# Nanobody swaps against an anti-sigma factor antagonist

A glutamate on a helix of the target, an anti-sigma factor antagonist, takes hydrogen bonds from the starting nanobody's CDR2 loop. Nearby, CDR3 lies against hydrophobic helix residues and a neighbouring strand.

Target sequence: MPRDATGTGDTGRDPGPRLTAGVRWRGGTAVVTVTGELDRDTEVLLHTVLTGVLERRPERVVVDCARLTFCDSTGLNLLLATRLEATGAGSRLELAALRPPVDRVFDVTGVVKLFTVHAELPAELAEGESP

Starting nanobody: ELQLVESGGGLVQAGGSLTVSCAASGFTISRSIVGWSRQAPGKERELVAAITPIGTTHYADTVKGRFTISRDNAKNTLYLQMNSLKPEDTAMYYCAKLEFVDDQILMYWGQGTQVTVSG

Here is the predicted structure of the unmutated complex.
Amino acid sequence: MPRDATGTGDTGRDPGPRLTAGVRWRGGTAVVTVTGELDRDTEVLLHTVLTGVLERRPERVVVDCARLTFCDSTGLNLLLATRLEATGAGSRLELAALRPPVDRVFDVTGVVKLFTVHAELPAELAEGESP
Amino acid sequence: ELQLVESGGGLVQAGGSLTVSCAASGFTISRSIVGWSRQAPGKERELVAAITPIGTTHYADTVKGRFTISRDNAKNTLYLQMNSLKPEDTAMYYCAKLEFVDDQILMYWGQGTQVTVSG
Repeated sequence: MPRDATGTGDTGRDPGPRLTAGVRWRGGTAVVTVTGELDRDTEVLLHTVLTGVLERRPERVVVDCARLTFCDSTGLNLLLATRLEATGAGSRLELAALRPPVDRVFDVTGVVKLFTVHAELPAELAEGESP
Repeated sequence: ELQLVESGGGLVQAGGSLTVSCAASGFTISRSIVGWSRQAPGKERELVAAITPIGTTHYADTVKGRFTISRDNAKNTLYLQMNSLKPEDTAMYYCAKLEFVDDQILMYWGQGTQVTVSG
């Protein structure tokens, strides 16, 4: 039997979580890229990621939503709670690249008005580029 | 080499309590985002509790108020205290380490420890 009993995040062999996130830094900004579905079953993972990022005391956190395909009321509440957490940490939480149908959820609930929302991820924050 | 070894699972009556443990090696629990996932038969793996390096905790709604995550940094060990257990808590419980890459979270977990709650 193999000595390594630990599991891995091998997405090719594991059905994998319905939500994944990546984190990268550009100066004082943390960019959190979210892929998949944000709901009751996935919110703990994203909330924990965002809290962990905020503990590093960024000037701001930008959530890149280009690959966010679903968000329900649990997901909205998580983002609202994180916005308050960011303010308390001397940071701010911003959103980028909301896509249909998720952008409609934010619009009809009025939640979009509570965030700075970028239509696209700002170019200075894009992957592989540094000023 | 990263290792996560879960223990402490077993059979318990509904309403009872159980603590599962995770001994970690190859990384420092206090500097990592770590947690507990569970997988019931026929269900997807679910992260039910997590703790950040500063000690901030998050819980799934289904376990809030009943489960408590904690760690002993000197022993590099993670715990999950489970109270008021229900049959729907029956699952394989995995200690998890979260590691971030650009557009993905990698989760590492051990072999798991079975928790079975009978009515």

Every structure and binding outcome here comes from prediction, and none is measured. Numbering runs sequentially along each chain, following no antibody scheme. All swaps are in the binder, each made on the running best.

## V101T + I105V

In CDR3, V101 has no steady contact, while I105 rests on target A21 and V49 and pairs backbones with A21. Do these swaps leave the target bound more firmly than the starting design does?

Yes, far more firmly in the prediction, and both carry forward. The pose shifts, T101 grazes target V23, and V105 keeps the old contacts while adding a backbone hydrogen bond to target A5. A smaller side chain may seat the loop better, though neither swap is tested alone.

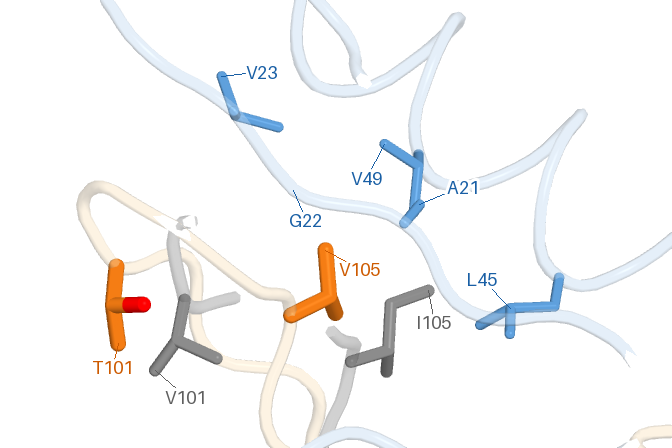
V101T + I105V with target A21, V23 and V49; old side chains are gray, new ones orange and target residues blue. These views use one predicted model apiece and draw its polar contacts as dashes; the description keeps to bonds found in a majority of the models.

## A50N

A50 in CDR2 sits against target T48. If we make A50N, do we lose affinity?

Yes, predicted affinity falls sharply, and no reliable pose emerges. There is probably too little room against the helix for asparagine.

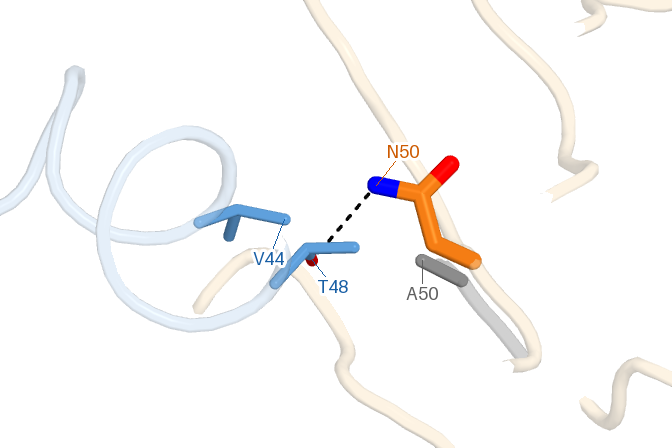
A50N with target V44 and T48.

## T52N + H58N

In CDR2, T52 touches target T51 and hydrogen-bonds to target E55; H58 lies along target H47, T48 and T51, hydrogen-bonding to the last. How would binding shift with asparagine at both?

It would likely weaken greatly, with the binder's placement left uncertain. Asparagine can hydrogen-bond but may lack the shape these contacts need. Either swap could be responsible.

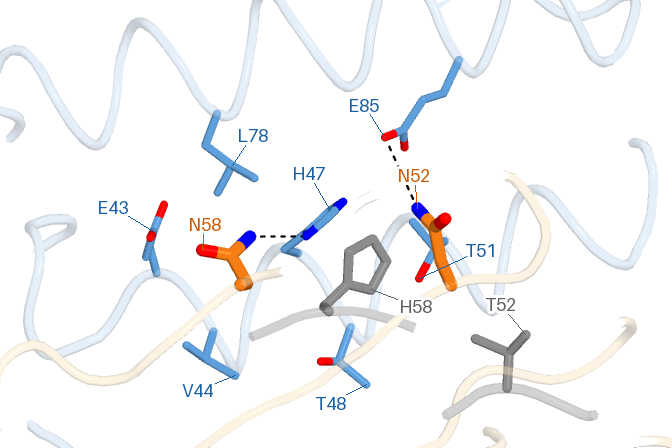
T52N + H58N with target H47, T48 and T51.

## T52K

Binder T52 offers its hydroxyl to target E55, and lysine would bring a positive charge there. Does the T52K variant outperform the running best?

No, it is predicted to underperform badly, with no dependable pose. Despite the complementary charge, lysine is probably too long for threonine's place.

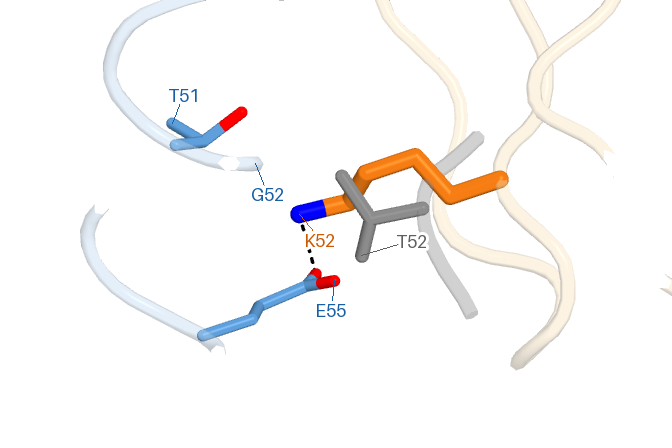
T52K with target T51, G52 and E55.

## F100Y + L106G

In CDR3, F100 covers target V23, V49 and V53, and L106 leans on target R3 and D4. Does this pair tighten the hold?

No, the modelled hold is weaker. In a shifted pose, Y100 keeps only target V23, G106 has no steady partner, and binder V105 loses target V49 and its backbone bond to A21. New contacts, including a salt bridge to target R24, do not compensate. Tyrosine's hydroxyl may suit the valines poorly, or glycine may loosen the loop.

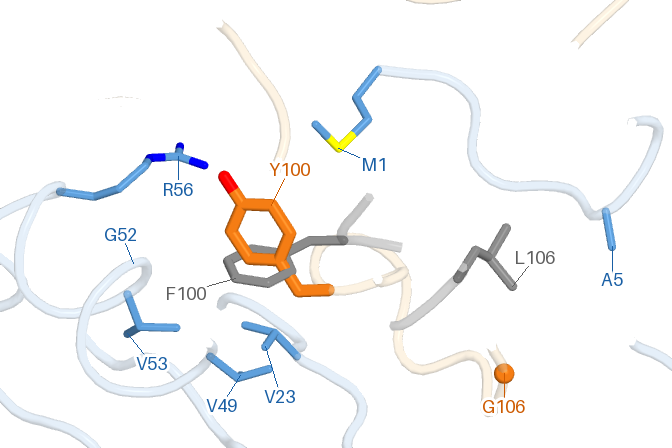
F100Y + L106G with target A5, V23, V49 and V53.

## I33R + D102E

I33 in CDR1 skims target T48 and G52; D102 in CDR3 skims target V23 and R24. Do these swaps cost affinity?

Yes, computed affinity drops steeply, and the pose becomes uncertain. A bulky arginine crowding the helix is plausible, but D102E cannot be excluded.

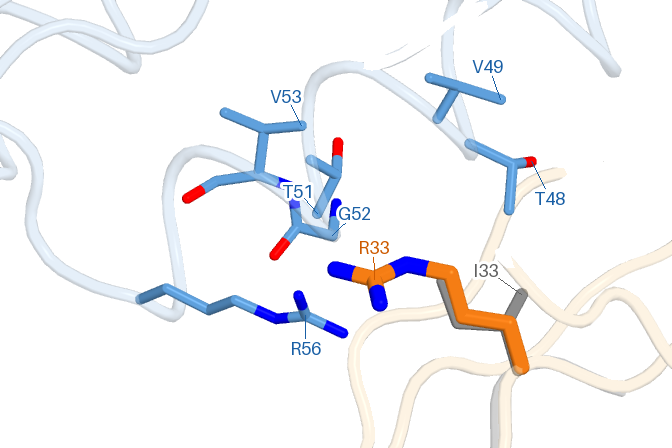
I33R laid onto the earlier design's pose, with target T48, V49 and G52.

## L106T

Binder L106 lies against R3 and D4, charged residues in a target loop. How would binding shift with threonine here?

It would probably strengthen, and the swap joins the running best. T106 only brushes target A5, but binder D103 gains a salt bridge with target R24, and binder V105 meets target G22. The benefit seems indirect, perhaps from CDR3 settling against the strand.

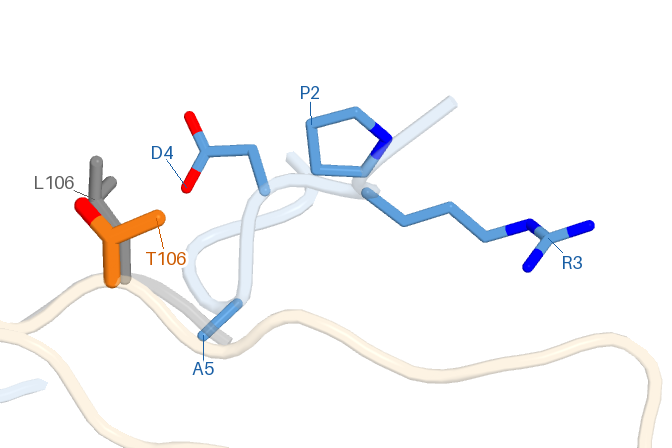
L106T with target R3, D4 and A5.

## D103E + Q104R

In CDR3, D103 forms a salt bridge with target R24 near the like-charged target E127, while Q104 lightly touches target T6 and A21 through V23. Does this variant outperform the running best?

No, it underperforms in the prediction. E103 rests on target R24, moves its salt bridge to target R26 and pairs backbones with target V23, still near E127. R104 merely grazes the strand. These contacts do not explain the loss.

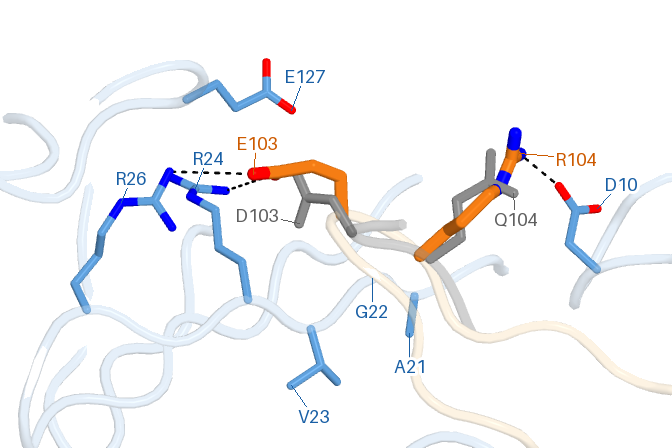
D103E + Q104R with target V23, R24, R26 and E127.

## T106A + Y108W

In CDR3, T106 brushes target A5 and Y108 rests on target P2. Is the target bound more firmly after these swaps?

No, less firmly, as modelled. W108 stays on target P2 and A106 has no steady contact. The pose shifts, undoing the salt bridge to target R24 and the packing on target G22. Both arrived with L106T, hinting that threonine supports the loop, though tryptophan may also matter.

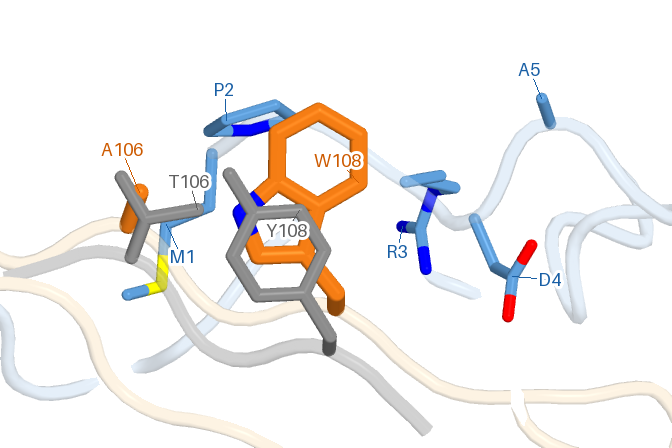
T106A + Y108W with target P2 and A5.

## A50L

Binder A50 meets target T48 with just a methyl group. If we substitute the larger, still nonpolar leucine, do we lose affinity?

Yes, predicted affinity plunges, leaving no trustworthy pose. Since polar asparagine fares similarly, size is the likely limit.

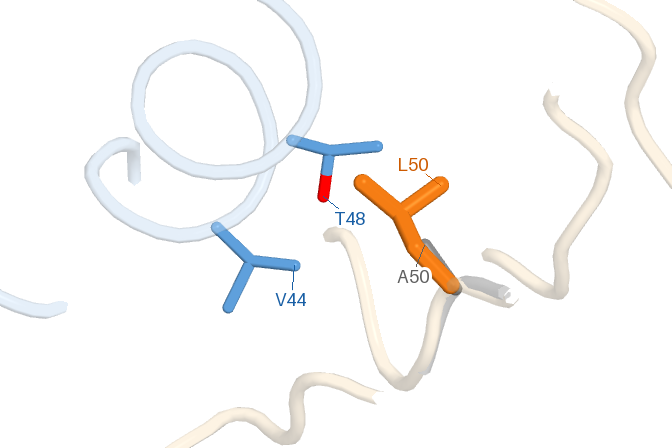
A50L laid onto the earlier design's pose, with target V44 and T48.

## P53V + M107L

P53 in CDR2 just reaches target E55, and M107 in CDR3 skims target A5 and L45. How would binding respond to these swaps?

It would probably not shift, so the running best stands. V53 stays marginal, L107 settles on target L45, and binder L98 gains target T48. The extra packing brings no evident benefit.

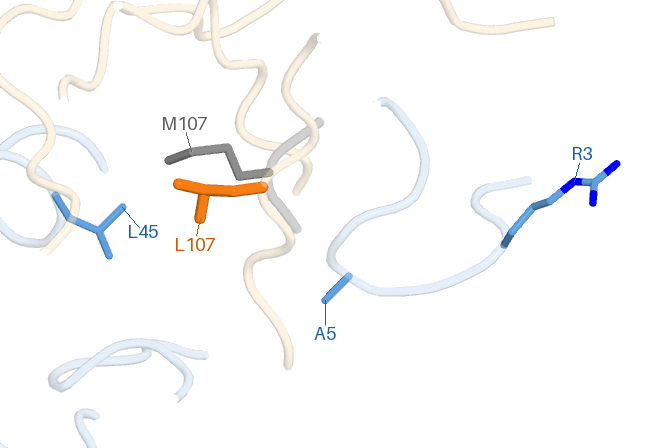
M107L with target A5 and L45.

## Q104R

Binder Q104 lightly touches target T6 and A21 through V23. Does Q104R alone outperform the running best?

No, it is predicted to underperform, so it could account for the loss with D103E + Q104R. R104 only grazes target A21 and G22. Positive charge may be unwelcome near the target's arginines, though no contact shows this.

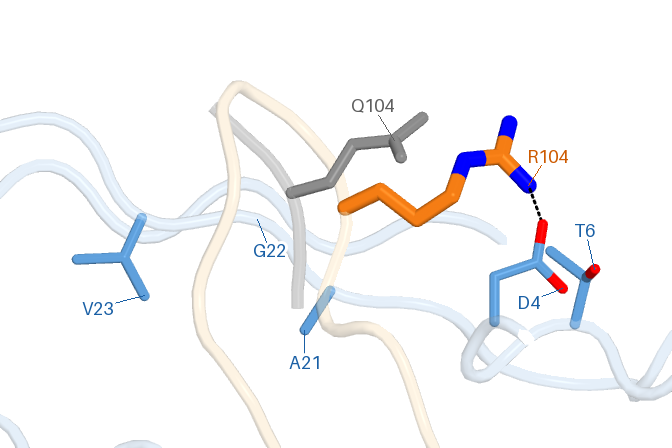
Q104R with target T6, A21, G22 and V23.

## H58Y + F100L

Binder H58 lies on target H47 and T48 and hydrogen-bonds to T51; binder F100 covers target V23, V49 and V53. Do these swaps give a firmer hold?

No, the predicted hold is far weaker, with no convincing pose. Tyrosine may not fit histidine's niche, but its effect cannot be separated from leucine's.

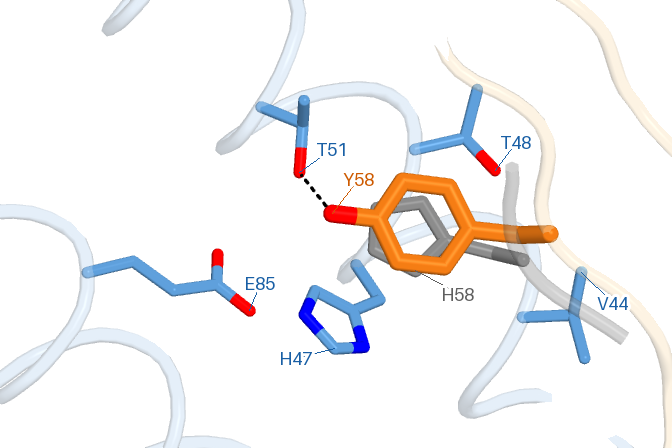
H58Y with target H47, T48 and T51.

## P53V + I54L

In CDR2, P53 grazes target E55 and I54 rests against it. If we swap both, do we lose affinity?

No, we gain predicted affinity, and both carry forward. V53 and L54 each make a backbone hydrogen bond to target E55, although binder T56 loses its bond there and binder H58 its packing on target T51. Replacing proline frees a backbone NH, which may help. Yet P53V + M107L brings no gain, so leucine or the combination probably matters.

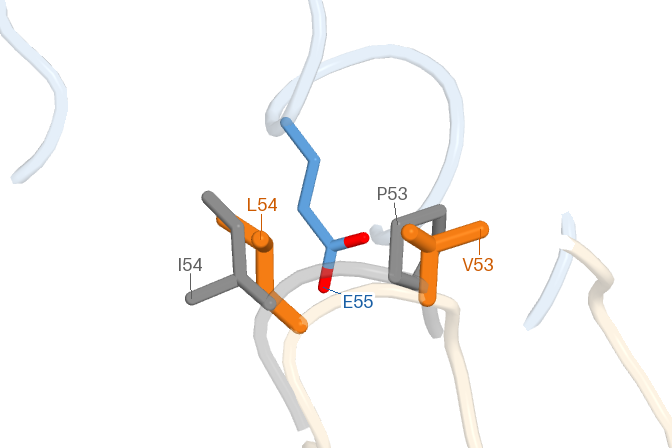
P53V + I54L with target E55.

## Y59H + F100V

Y59 in CDR2 skims target E43 and V44, while binder F100 spans target V23, V49 and V53. How would binding shift with this pair?

It would probably stay about level, and neither swap is kept. H59 remains peripheral, and V100 loses target V53. As the pose moves, new hydrogen bonds to target E55 and V23 may offset lost packing, including that on target R18 and L45.

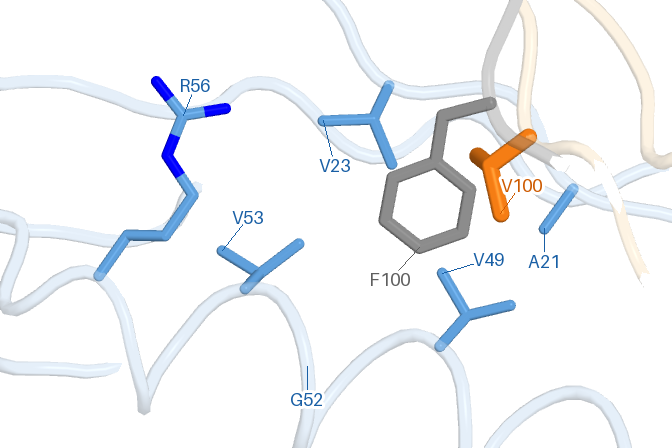
F100V with target V23, V49 and V53.

## D103E + V105L

Binder D103 now rests on target R24. Binder V105 nestles against target A21, G22 and V49, pairing backbones with A21. Does this variant outperform the running best?

No, it falls far behind in the prediction, although E103 forms a salt bridge with target R24. L105 touches target A21 and L45 but loses G22, V49 and the backbone bond. Leucine may pry the loop off the strand, though it is not tested alone.

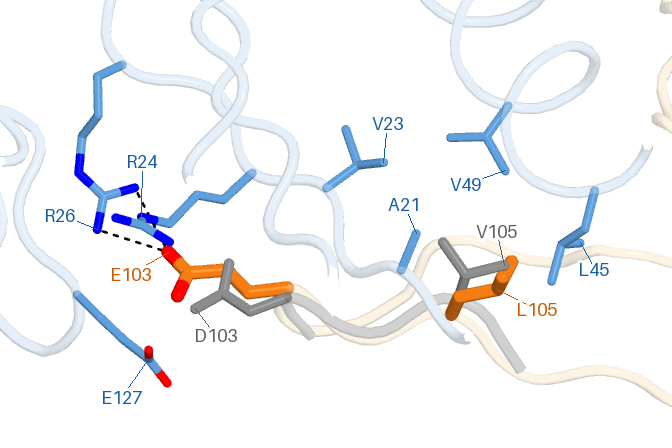
D103E + V105L with target A21, R24, L45 and V49.

## F100V

Binder F100 lays its ring across target V23, V49 and V53. Does F100V alone leave the target bound more firmly?

No, about as firmly in the model, so phenylalanine stays. V100 keeps target V23 and V49, and the shifted pose again trades some packing for hydrogen bonds to target E55 and V23. The aromatic ring appears dispensable.

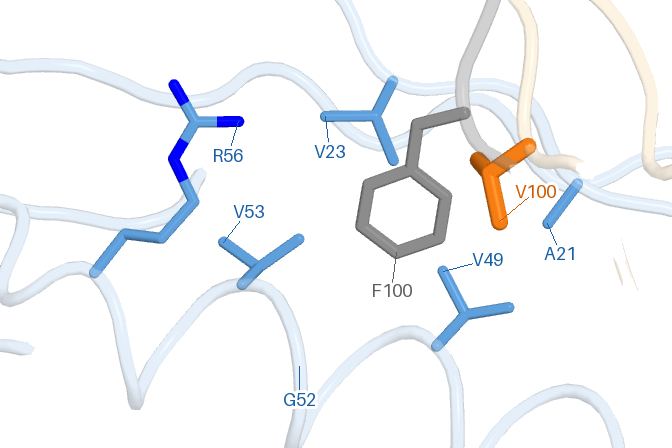
F100V with target V23, V49 and V53.

## What this target wants

The overall best carries P53V + I54L + V101T + I105V + L106T. It is predicted to bind far better than the start, with a confidently modelled interface.

Final nanobody: ELQLVESGGGLVQAGGSLTVSCAASGFTISRSIVGWSRQAPGKERELVAAITVLGTTHYADTVKGRFTISRDNAKNTLYLQMNSLKPEDTAMYYCAKLEFTDDQVTMYWGQGTQVTVSG

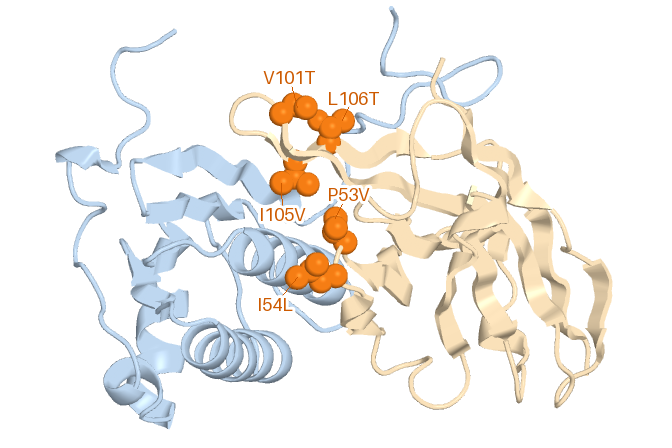
The final complex, target pale blue and binder pale orange, with side chains that differ from the start as orange spheres.

Along the target helix, the predictions favor a close-fitting CDR2: tiny A50 against target T48, short polar T52 and the H58 ring hydrogen-bonding to target E55 and T51 respectively, and the backbone of V53 and L54 also engaging E55. In the framework, L47 covers target V44 and L45 and E44 pairs with target R18, though neither is varied.

In CDR3, they favor a hydrophobic residue at 100, either phenylalanine or valine, over the target's valines. They also favor compact V105, its backbone paired with target A21, and threonine at 106.

They argue against larger side chains at binder position 50, lysine at 52 and arginine at 104. Paired swaps also cast suspicion on arginine at 33, replacing H58, tyrosine at 100 and leucine at 105. Overall, close fit and backbone hydrogen bonds appear to serve predicted binding better than added bulk or charge.